# Substitutions in a minibinder against a protein kinase domain

The target is a protein kinase domain-containing protein from leotiomyceta.

Target sequence: MAITKPTRLADKTGSDRKPSPVTSLRDLTIIEAWDSETNTPKYVTFYLVTDDEEVYFGQSSKNKRDMTLAEYSAALEHIRDDEVYPEVPTDAQLKIAPESLDDSLAFIKRPGLNCYETMKGSNYIPRALLDETLIMEQISKSSHPNIVGYYGCRVKRGRITAILLERLDQTLTQYASTPDFQQLDKVKFIEALESAVDYLHSLGLAHNDINPDNIMVQDRKPVLIDFGSSQPFGKRLQSLGTEGWYEELFFTSEKKHDTYSLNKLREWLQKLE

Starting minibinder: MSIEEGLLIMPIEDGQRIEVYIGDVKNEEKIKKKVKKFNKKAAKYGLKAILFYLNDGKLYAQVQRKEKKE

This is the structural model for those sequences.
Amino acid sequence: MAITKPTRLADKTGSDRKPSPVTSLRDLTIIEAWDSETNTPKYVTFYLVTDDEEVYFGQSSKNKRDMTLAEYSAALEHIRDDEVYPEVPTDAQLKIAPESLDDSLAFIKRPGLNCYETMKGSNYIPRALLDETLIMEQISKSSHPNIVGYYGCRVKRGRITAILLERLDQTLTQYASTPDFQQLDKVKFIEALESAVDYLHSLGLAHNDINPDNIMVQDRKPVLIDFGSSQPFGKRLQSLGTEGWYEELFFTSEKKHDTYSLNKLREWLQKLE
Amino acid sequence: MSIEEGLLIMPIEDGQRIEVYIGDVKNEEKIKKKVKKFNKKAAKYGLKAILFYLNDGKLYAQVQRKEKKE
């Protein structure tokens, strides 16, 4: 057994572990926490994801309005890959998305870093991305016209960093407020969604979060999206359904949850002009 | 004041998601009660929970301002 020299990662004091200086606030995801008693900001947290999909996190007790770009840059610290990105499973053959795809050509779905501060050390973030990746791999073995297209995942440094999906522009929620909605054949629309759900159920999977925000509309046809709550039947759920779209709050993946949501959606469409 | 109460008076910019720790939960019945209570409060202030999730006996939500319909 060869003993390798420790990597520079453990010994670094910041030079290789710091990103290039941040040049625009638009490159950061910034979250303010407020003090309800003084009605003033308590602190901010912020995240940077580089082109190589390294993740940096920072926080400050300053108000976000009082932070300069230099202060944001100086406060960013590297997040280890294993805190946010799952390993590629050794027994999985994953579809690798073409490197030419970018945000203009595909929807790039990354780990949910909004919860990093509270979830670090818990394995929740990498597990959620892995589960959704494996679900999309299974679903996409046969294309279905009413389920979002899957280009594959992005892999860096032996880990899954993103899921690349068909870019779609308009949710059913948004579409329902447009004039074109008056032209919609609501019966055919629901039948197409039922076909998508039937396909999913034939694979032994439930969606578990069907609602108008998780249905895209293209050419007056539905496209089911967001499989972040999807699991095999009987599997314990870590994310829950959406208020108004379940009969009773549930904790296990079951086909009946999707059936209920579709019935509610049919009623919802019939009540709209 | 609870974090839940602080959230309901906190300014939330358009498109911003705020993460809220809701509380410790020891069983499904407690989870149901807390989710229902939180959703009622959020709706009063024009907010919606877009995700509830569980980790190690703790309940969390991501919250966003409801889109206005004109």

All structures and effects on binding described here are computed, not measured.

## Trial 1: E19Q, I31W, V35L

Is this variant expected to keep, gain or lose binding? It is likely to lose binding, so the starting design remains the incumbent, the best so far.

Binder Gln19 trades glutamate's contacts with target Cys115 and Thr118 for hydrogen bonds to Trp34 and Glu117. In the binder's second helix, position 31 leaves target Phe251, while position 35 moves there from Leu249. The pose shifts, and binder Lys32 loses its salt bridge to target Glu248.

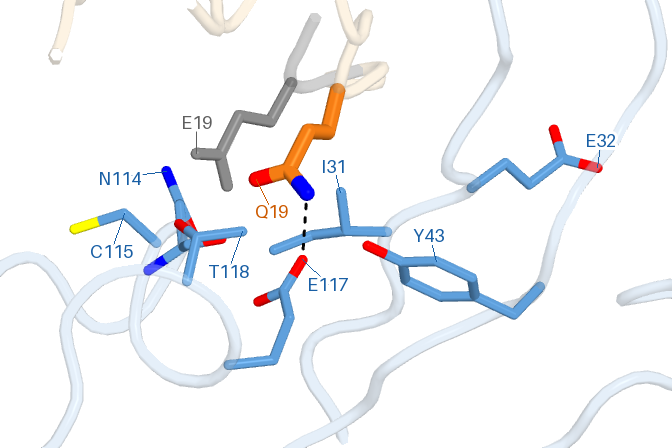
E19Q near target Cys115, Glu117 and Thr118, with the old side chain gray, the new one orange and target residues blue. Here and below, any dashes link polar atoms that lie close in one sampled model; the description keeps to bonds found in a majority of the models.

## Trial 2: R17F, K32H, Y53W

Do these substitutions enhance predicted affinity? No, it is greatly diminished.

The variant cannot be placed reliably on the target. In the incumbent, Lys32 pairs with target Glu248, Tyr53 rests against target Cys115 and Met119, and loop residue Arg17 makes little contact. A mostly neutral histidine could weaken the pairing, and tryptophan might crowd its neighbours.

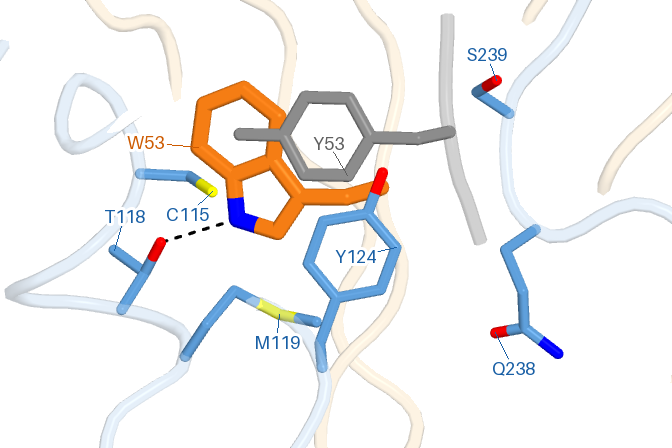
Y53W near target Cys115, Met119 and Tyr124.

## Trial 3: P11A, I31R, L54I

Would ordering this variant give a better binder? No, it is predicted to be far worse.

No dependable pose emerges. Binder Pro11 only grazes target Trp34, but Ile31 lies against target Phe251, where a charge may fit poorly. Binder Leu54 pairs its backbone with target Gln238, an arrangement that branching near the backbone might disturb.

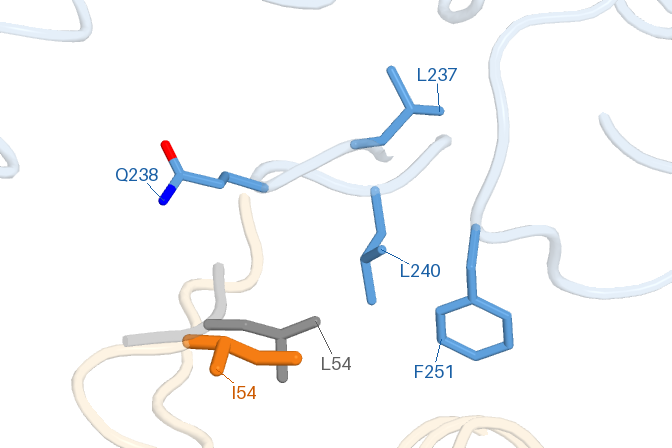
L54I laid onto the incumbent's pose, near target Gln238, Leu240 and Phe251.

## Trial 4: I31E, L54M

Is modelled binding increased, decreased or unchanged? It is sharply decreased.

Again the pose is uncertain. Putting either charge at binder position 31 accompanies a large loss, suggesting that target Phe251 prefers a nonpolar partner. However, both variants also replace binder Leu54.

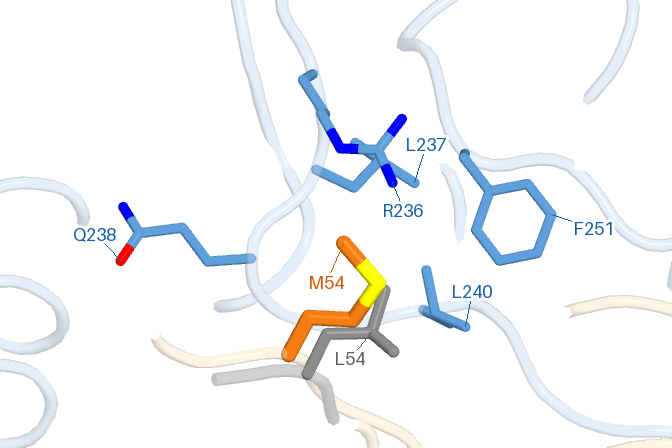
L54M near target Gln238, Leu240 and Phe251.

## Trial 5: E28I, Y60H

Should we expect this pair to keep, gain or lose binding? A large loss is likely.

The model finds no convincing pose. Isoleucine cannot reproduce binder Glu28's salt bridge to target Arg236, and histidine offers less hydrophobic surface than binder Tyr60 presents to target Thr118 and Met119. Either could matter.

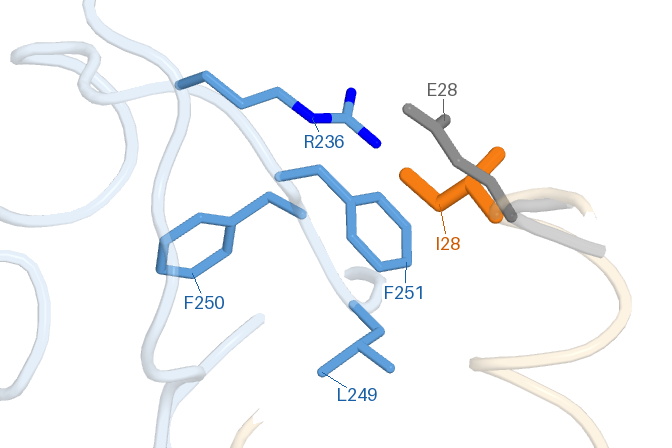
E28I laid onto the incumbent's pose, near target Arg236 and Phe251.

## Trial 6: G6P, Q16R, E28M

Is computed affinity enhanced over the incumbent? No, it falls steeply.

This variant also lacks a trustworthy pose. Binder Gly6 and Gln16 have little or no contact to lose, although proline could disrupt the first helix. E28M again removes the acid facing target Arg236.

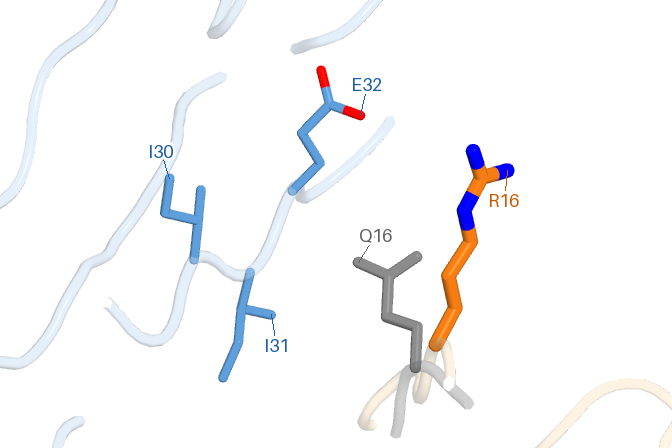
Q16R laid onto the incumbent's pose, near target Ile30, Ile31 and Glu32.

## Trial 7: I9S, M10Y

Would this pair make a better binder? Yes, it is predicted to, and it becomes the incumbent.

In the binder's first strand, Met10 touches target Trp34. Tyrosine keeps that contact, reaches target Pro41 and hydrogen-bonds to Glu32, while binder Leu7 and Ile18 also settle against Trp34. Binder Ser9 has no lasting contact, so tyrosine's ring and hydroxyl are a plausible explanation, though neither substitution is tested alone.

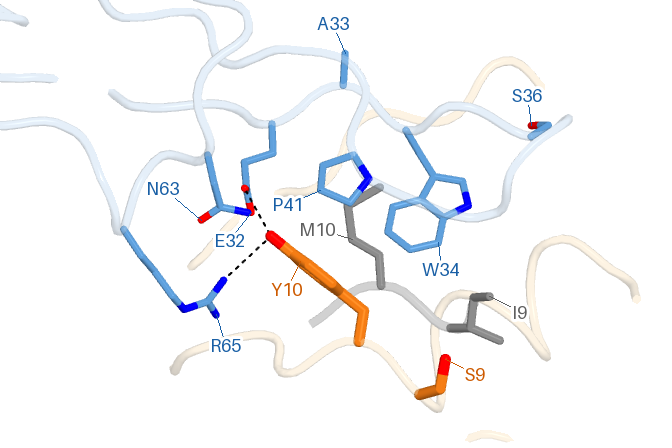
M10Y and I9S near target Glu32, Trp34 and Pro41.

## Trial 8: S2N, E19L

Does predicted binding rise, fall or hold steady? It holds about steady, and neither substitution is kept.

Leucine at binder position 19 removes a like-charge encounter with target Glu117 and preserves backbone pairing with Glu32 and Trp34. It also exchanges a hydrogen bond to target Thr118 for packing, so the effects may cancel. Binder position 2 stays peripheral.

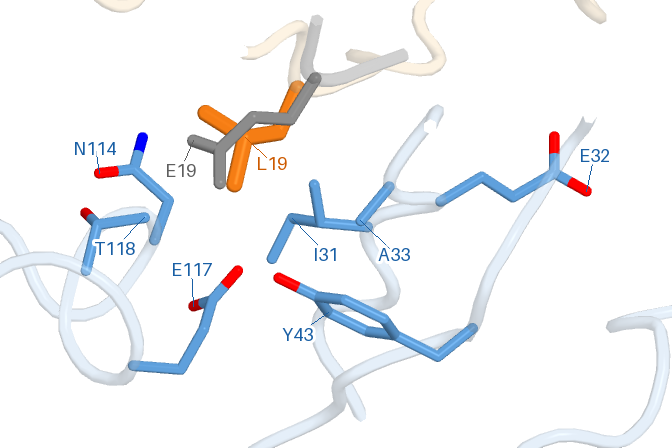
E19L near target Ala33, Glu117 and Thr118.

## Trial 9: R17T, L51K, N55D

Is this trio likely to keep, gain or lose binding? It is expected to gain, and all three substitutions carry forward.

In the binder's third strand, Leu51 scarcely reaches the target, whereas Lys51 forms salt bridges with target Asp209 and Asp226 and a hydrogen bond to Ser229. A long, positive side chain seems well suited to this acidic patch. Binder Asp55 meets target Ser122 and Tyr124, while Thr17 gives up arginine's contacts. The pose also shifts, so credit cannot be assigned individually.

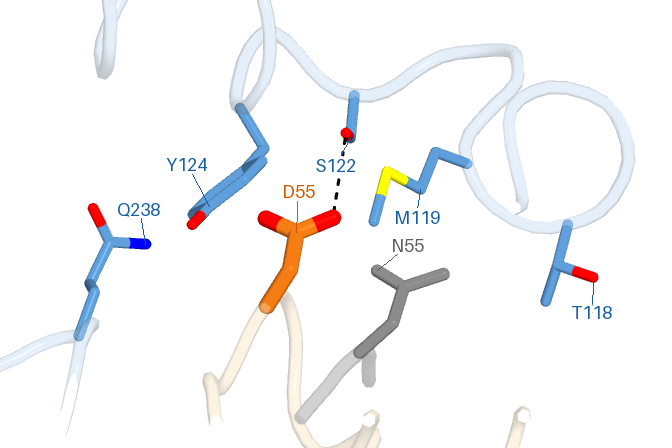
N55D near target Met119, Ser122 and Tyr124.

## Trial 10: I22S, L54Y, Y60L

Does this variant show enhanced affinity in the model? No, it is diminished.

Binder Leu60 retains target Met119 but loses Cys115 and Thr118, perhaps because it covers less surface than tyrosine. Binder Tyr54 preserves backbone pairing with target Gln238, and Ser22 makes no stable contact. As the pose shifts, binder Lys51 loses its salt bridge to target Asp209.

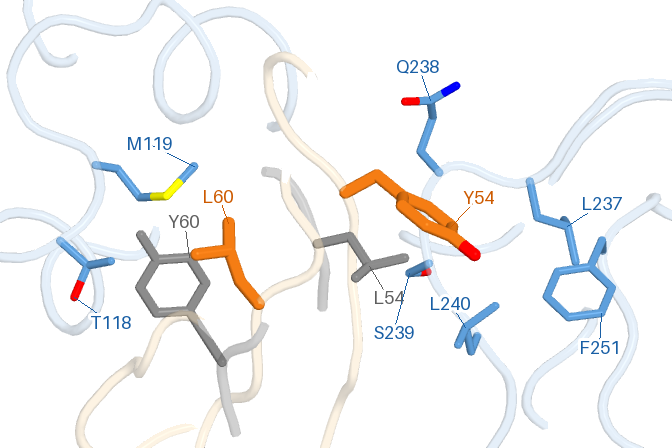
L54Y and Y60L near target Thr118, Met119, Gln238 and Leu240.

## Trial 11: E19V

Would ordering E19V give a better binder? Yes, according to the prediction, and it becomes the incumbent.

Valine, in the binder's second strand, gives up a hydrogen bond to target Asn114, nestles against Cys115 and Met119, and hydrogen-bonds through its backbone to Thr118. The pose shifts, bringing binder Tyr10 into backbone pairing with target Trp34. A compact, strand-favoring hydrophobe probably suits this site. Hydrophobicity alone may not suffice, since leucine brings no gain in trial 8, albeit in a different background.

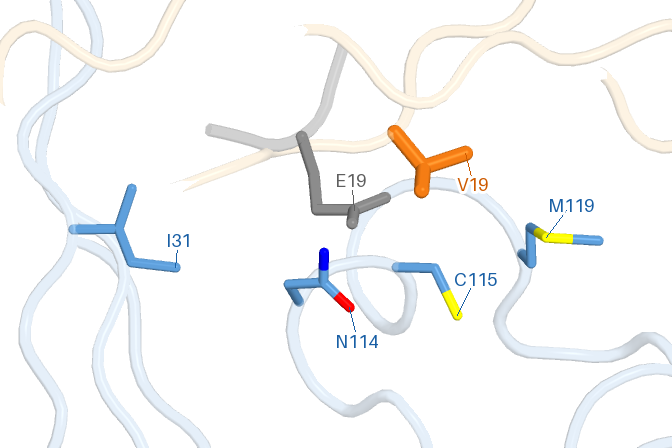
E19V near target Asn114, Cys115 and Met119.

## Trial 12: P11K, E28R, V35A

Is computed binding increased, decreased or unchanged? It is decreased.

Binder Arg28 still leans on target Phe251 but cannot form the salt bridge with Arg236, and the small binder Ala35 hardly reaches target Leu249. Binder Lys11 picks up target Trp34, while Tyr10 loses its packing there.

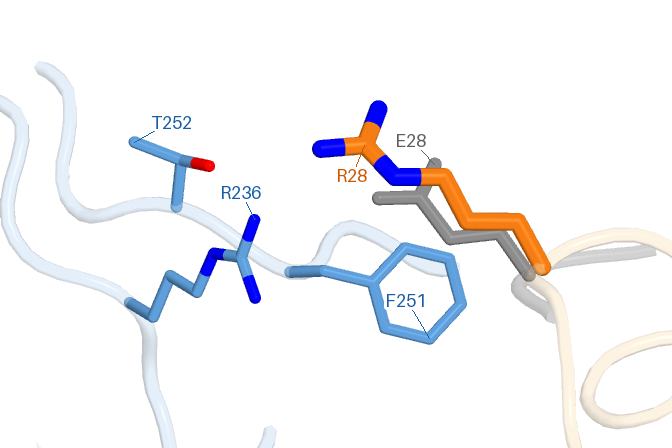
E28R near target Arg236 and Phe251.

## Trial 13: E28D

Does E28D enhance predicted affinity? No, it is comparable, and glutamate stays.

Aspartate keeps both the salt bridge to target Arg236 and the contact with Phe251. Alongside the losses in variants carrying isoleucine, methionine or arginine here, this suggests that charge matters more than length.

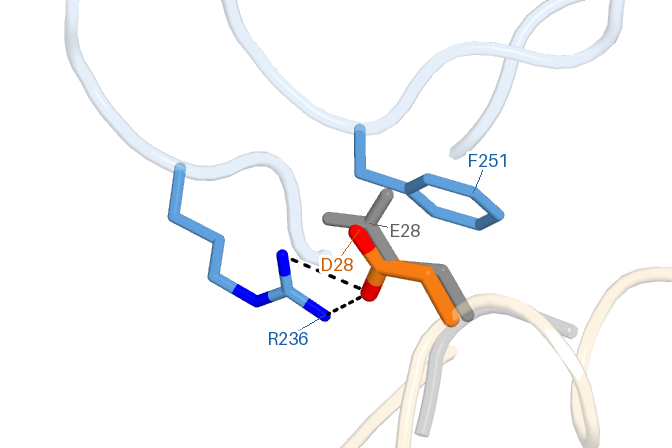
E28D near target Arg236 and Phe251.

## Trial 14: E13D, Y21F, D55H

Is binding expected to be kept, gained or lost? Some is likely to be lost.

In a binder loop, Asp13 loses glutamate's salt bridge to target Lys64, so here length may matter. Binder His55 stays against target Tyr124 but drops the hydrogen bond to Gln238. Binder position 21 has little contact to give up.

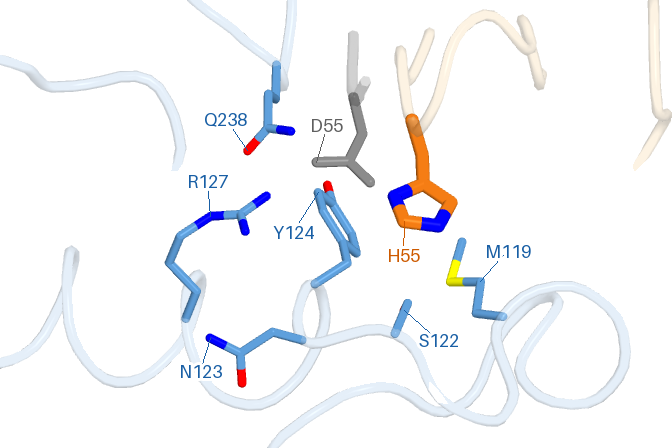
D55H near target Ser122, Tyr124 and Gln238.

## Trial 15: F52Y

Would F52Y make a better binder? No, it is predicted to be equivalent, and phenylalanine stays.

Both residues pair backbones with target Leu240 and rest against it, so the hydroxyl appears to add little. Binder Leu7 and Lys32 lose some contact without evident cost.

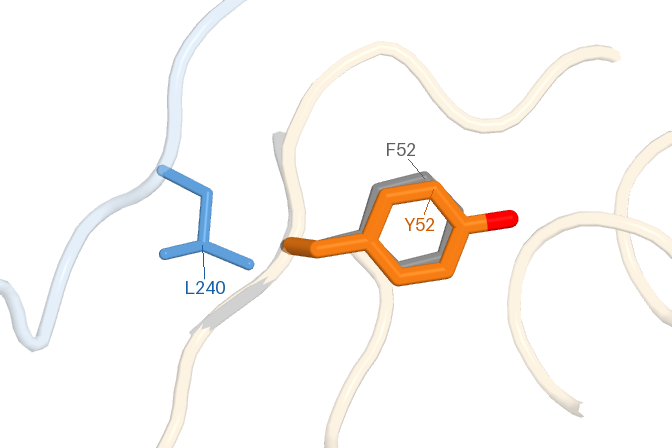
F52Y beside target Leu240.

## The resulting design: I9S, M10Y, R17T, E19V, L51K, N55D

The best design overall comes from trial 11. It is predicted to bind far better than the start, with a confidently modelled interface.

Final sequence: MSIEEGLLSYPIEDGQTIVVYIGDVKNEEKIKKKVKKFNKKAAKYGLKAIKFYLDDGKLYAQVQRKEKKE

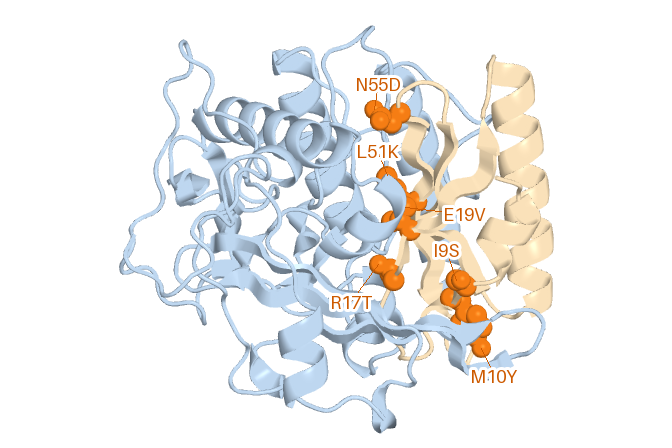
The final complex, with the target pale blue, the binder pale orange and side chains that differ from the start as orange spheres.

## What this target wants

The predictions favor backbone pairing in two regions: binder Leu8, Tyr10 and Ile12 along target Ser36, Trp34 and Glu32, and binder Phe52 and Leu54 along target Leu240 and Gln238.

Around these, they favor well-fitted hydrophobic side chains. Binder Tyr10 lies against target Trp34, while compact Val19 and aromatic Tyr60 cover the target's Cys115, Thr118 and Met119 patch. Binder Ile31 and Val35 supply aliphatic partners for target Phe251 and Leu249. Only valine at 19 has a gain shown in isolation.

They also favor complementary charges on the binder: glutamate at 13 for target Lys64, either acid at 28 for target Arg236, and lysines at 32 and 51 for target Glu248 and Asp209. Binder Asp55 adds a hydrogen bond to target Gln238.

On the binder, the predictions discourage removing the acid at 28, putting charge or great bulk at 31, and shrinking 13, 35 or 60. Each of these cautions is inferred from variants carrying more than one substitution.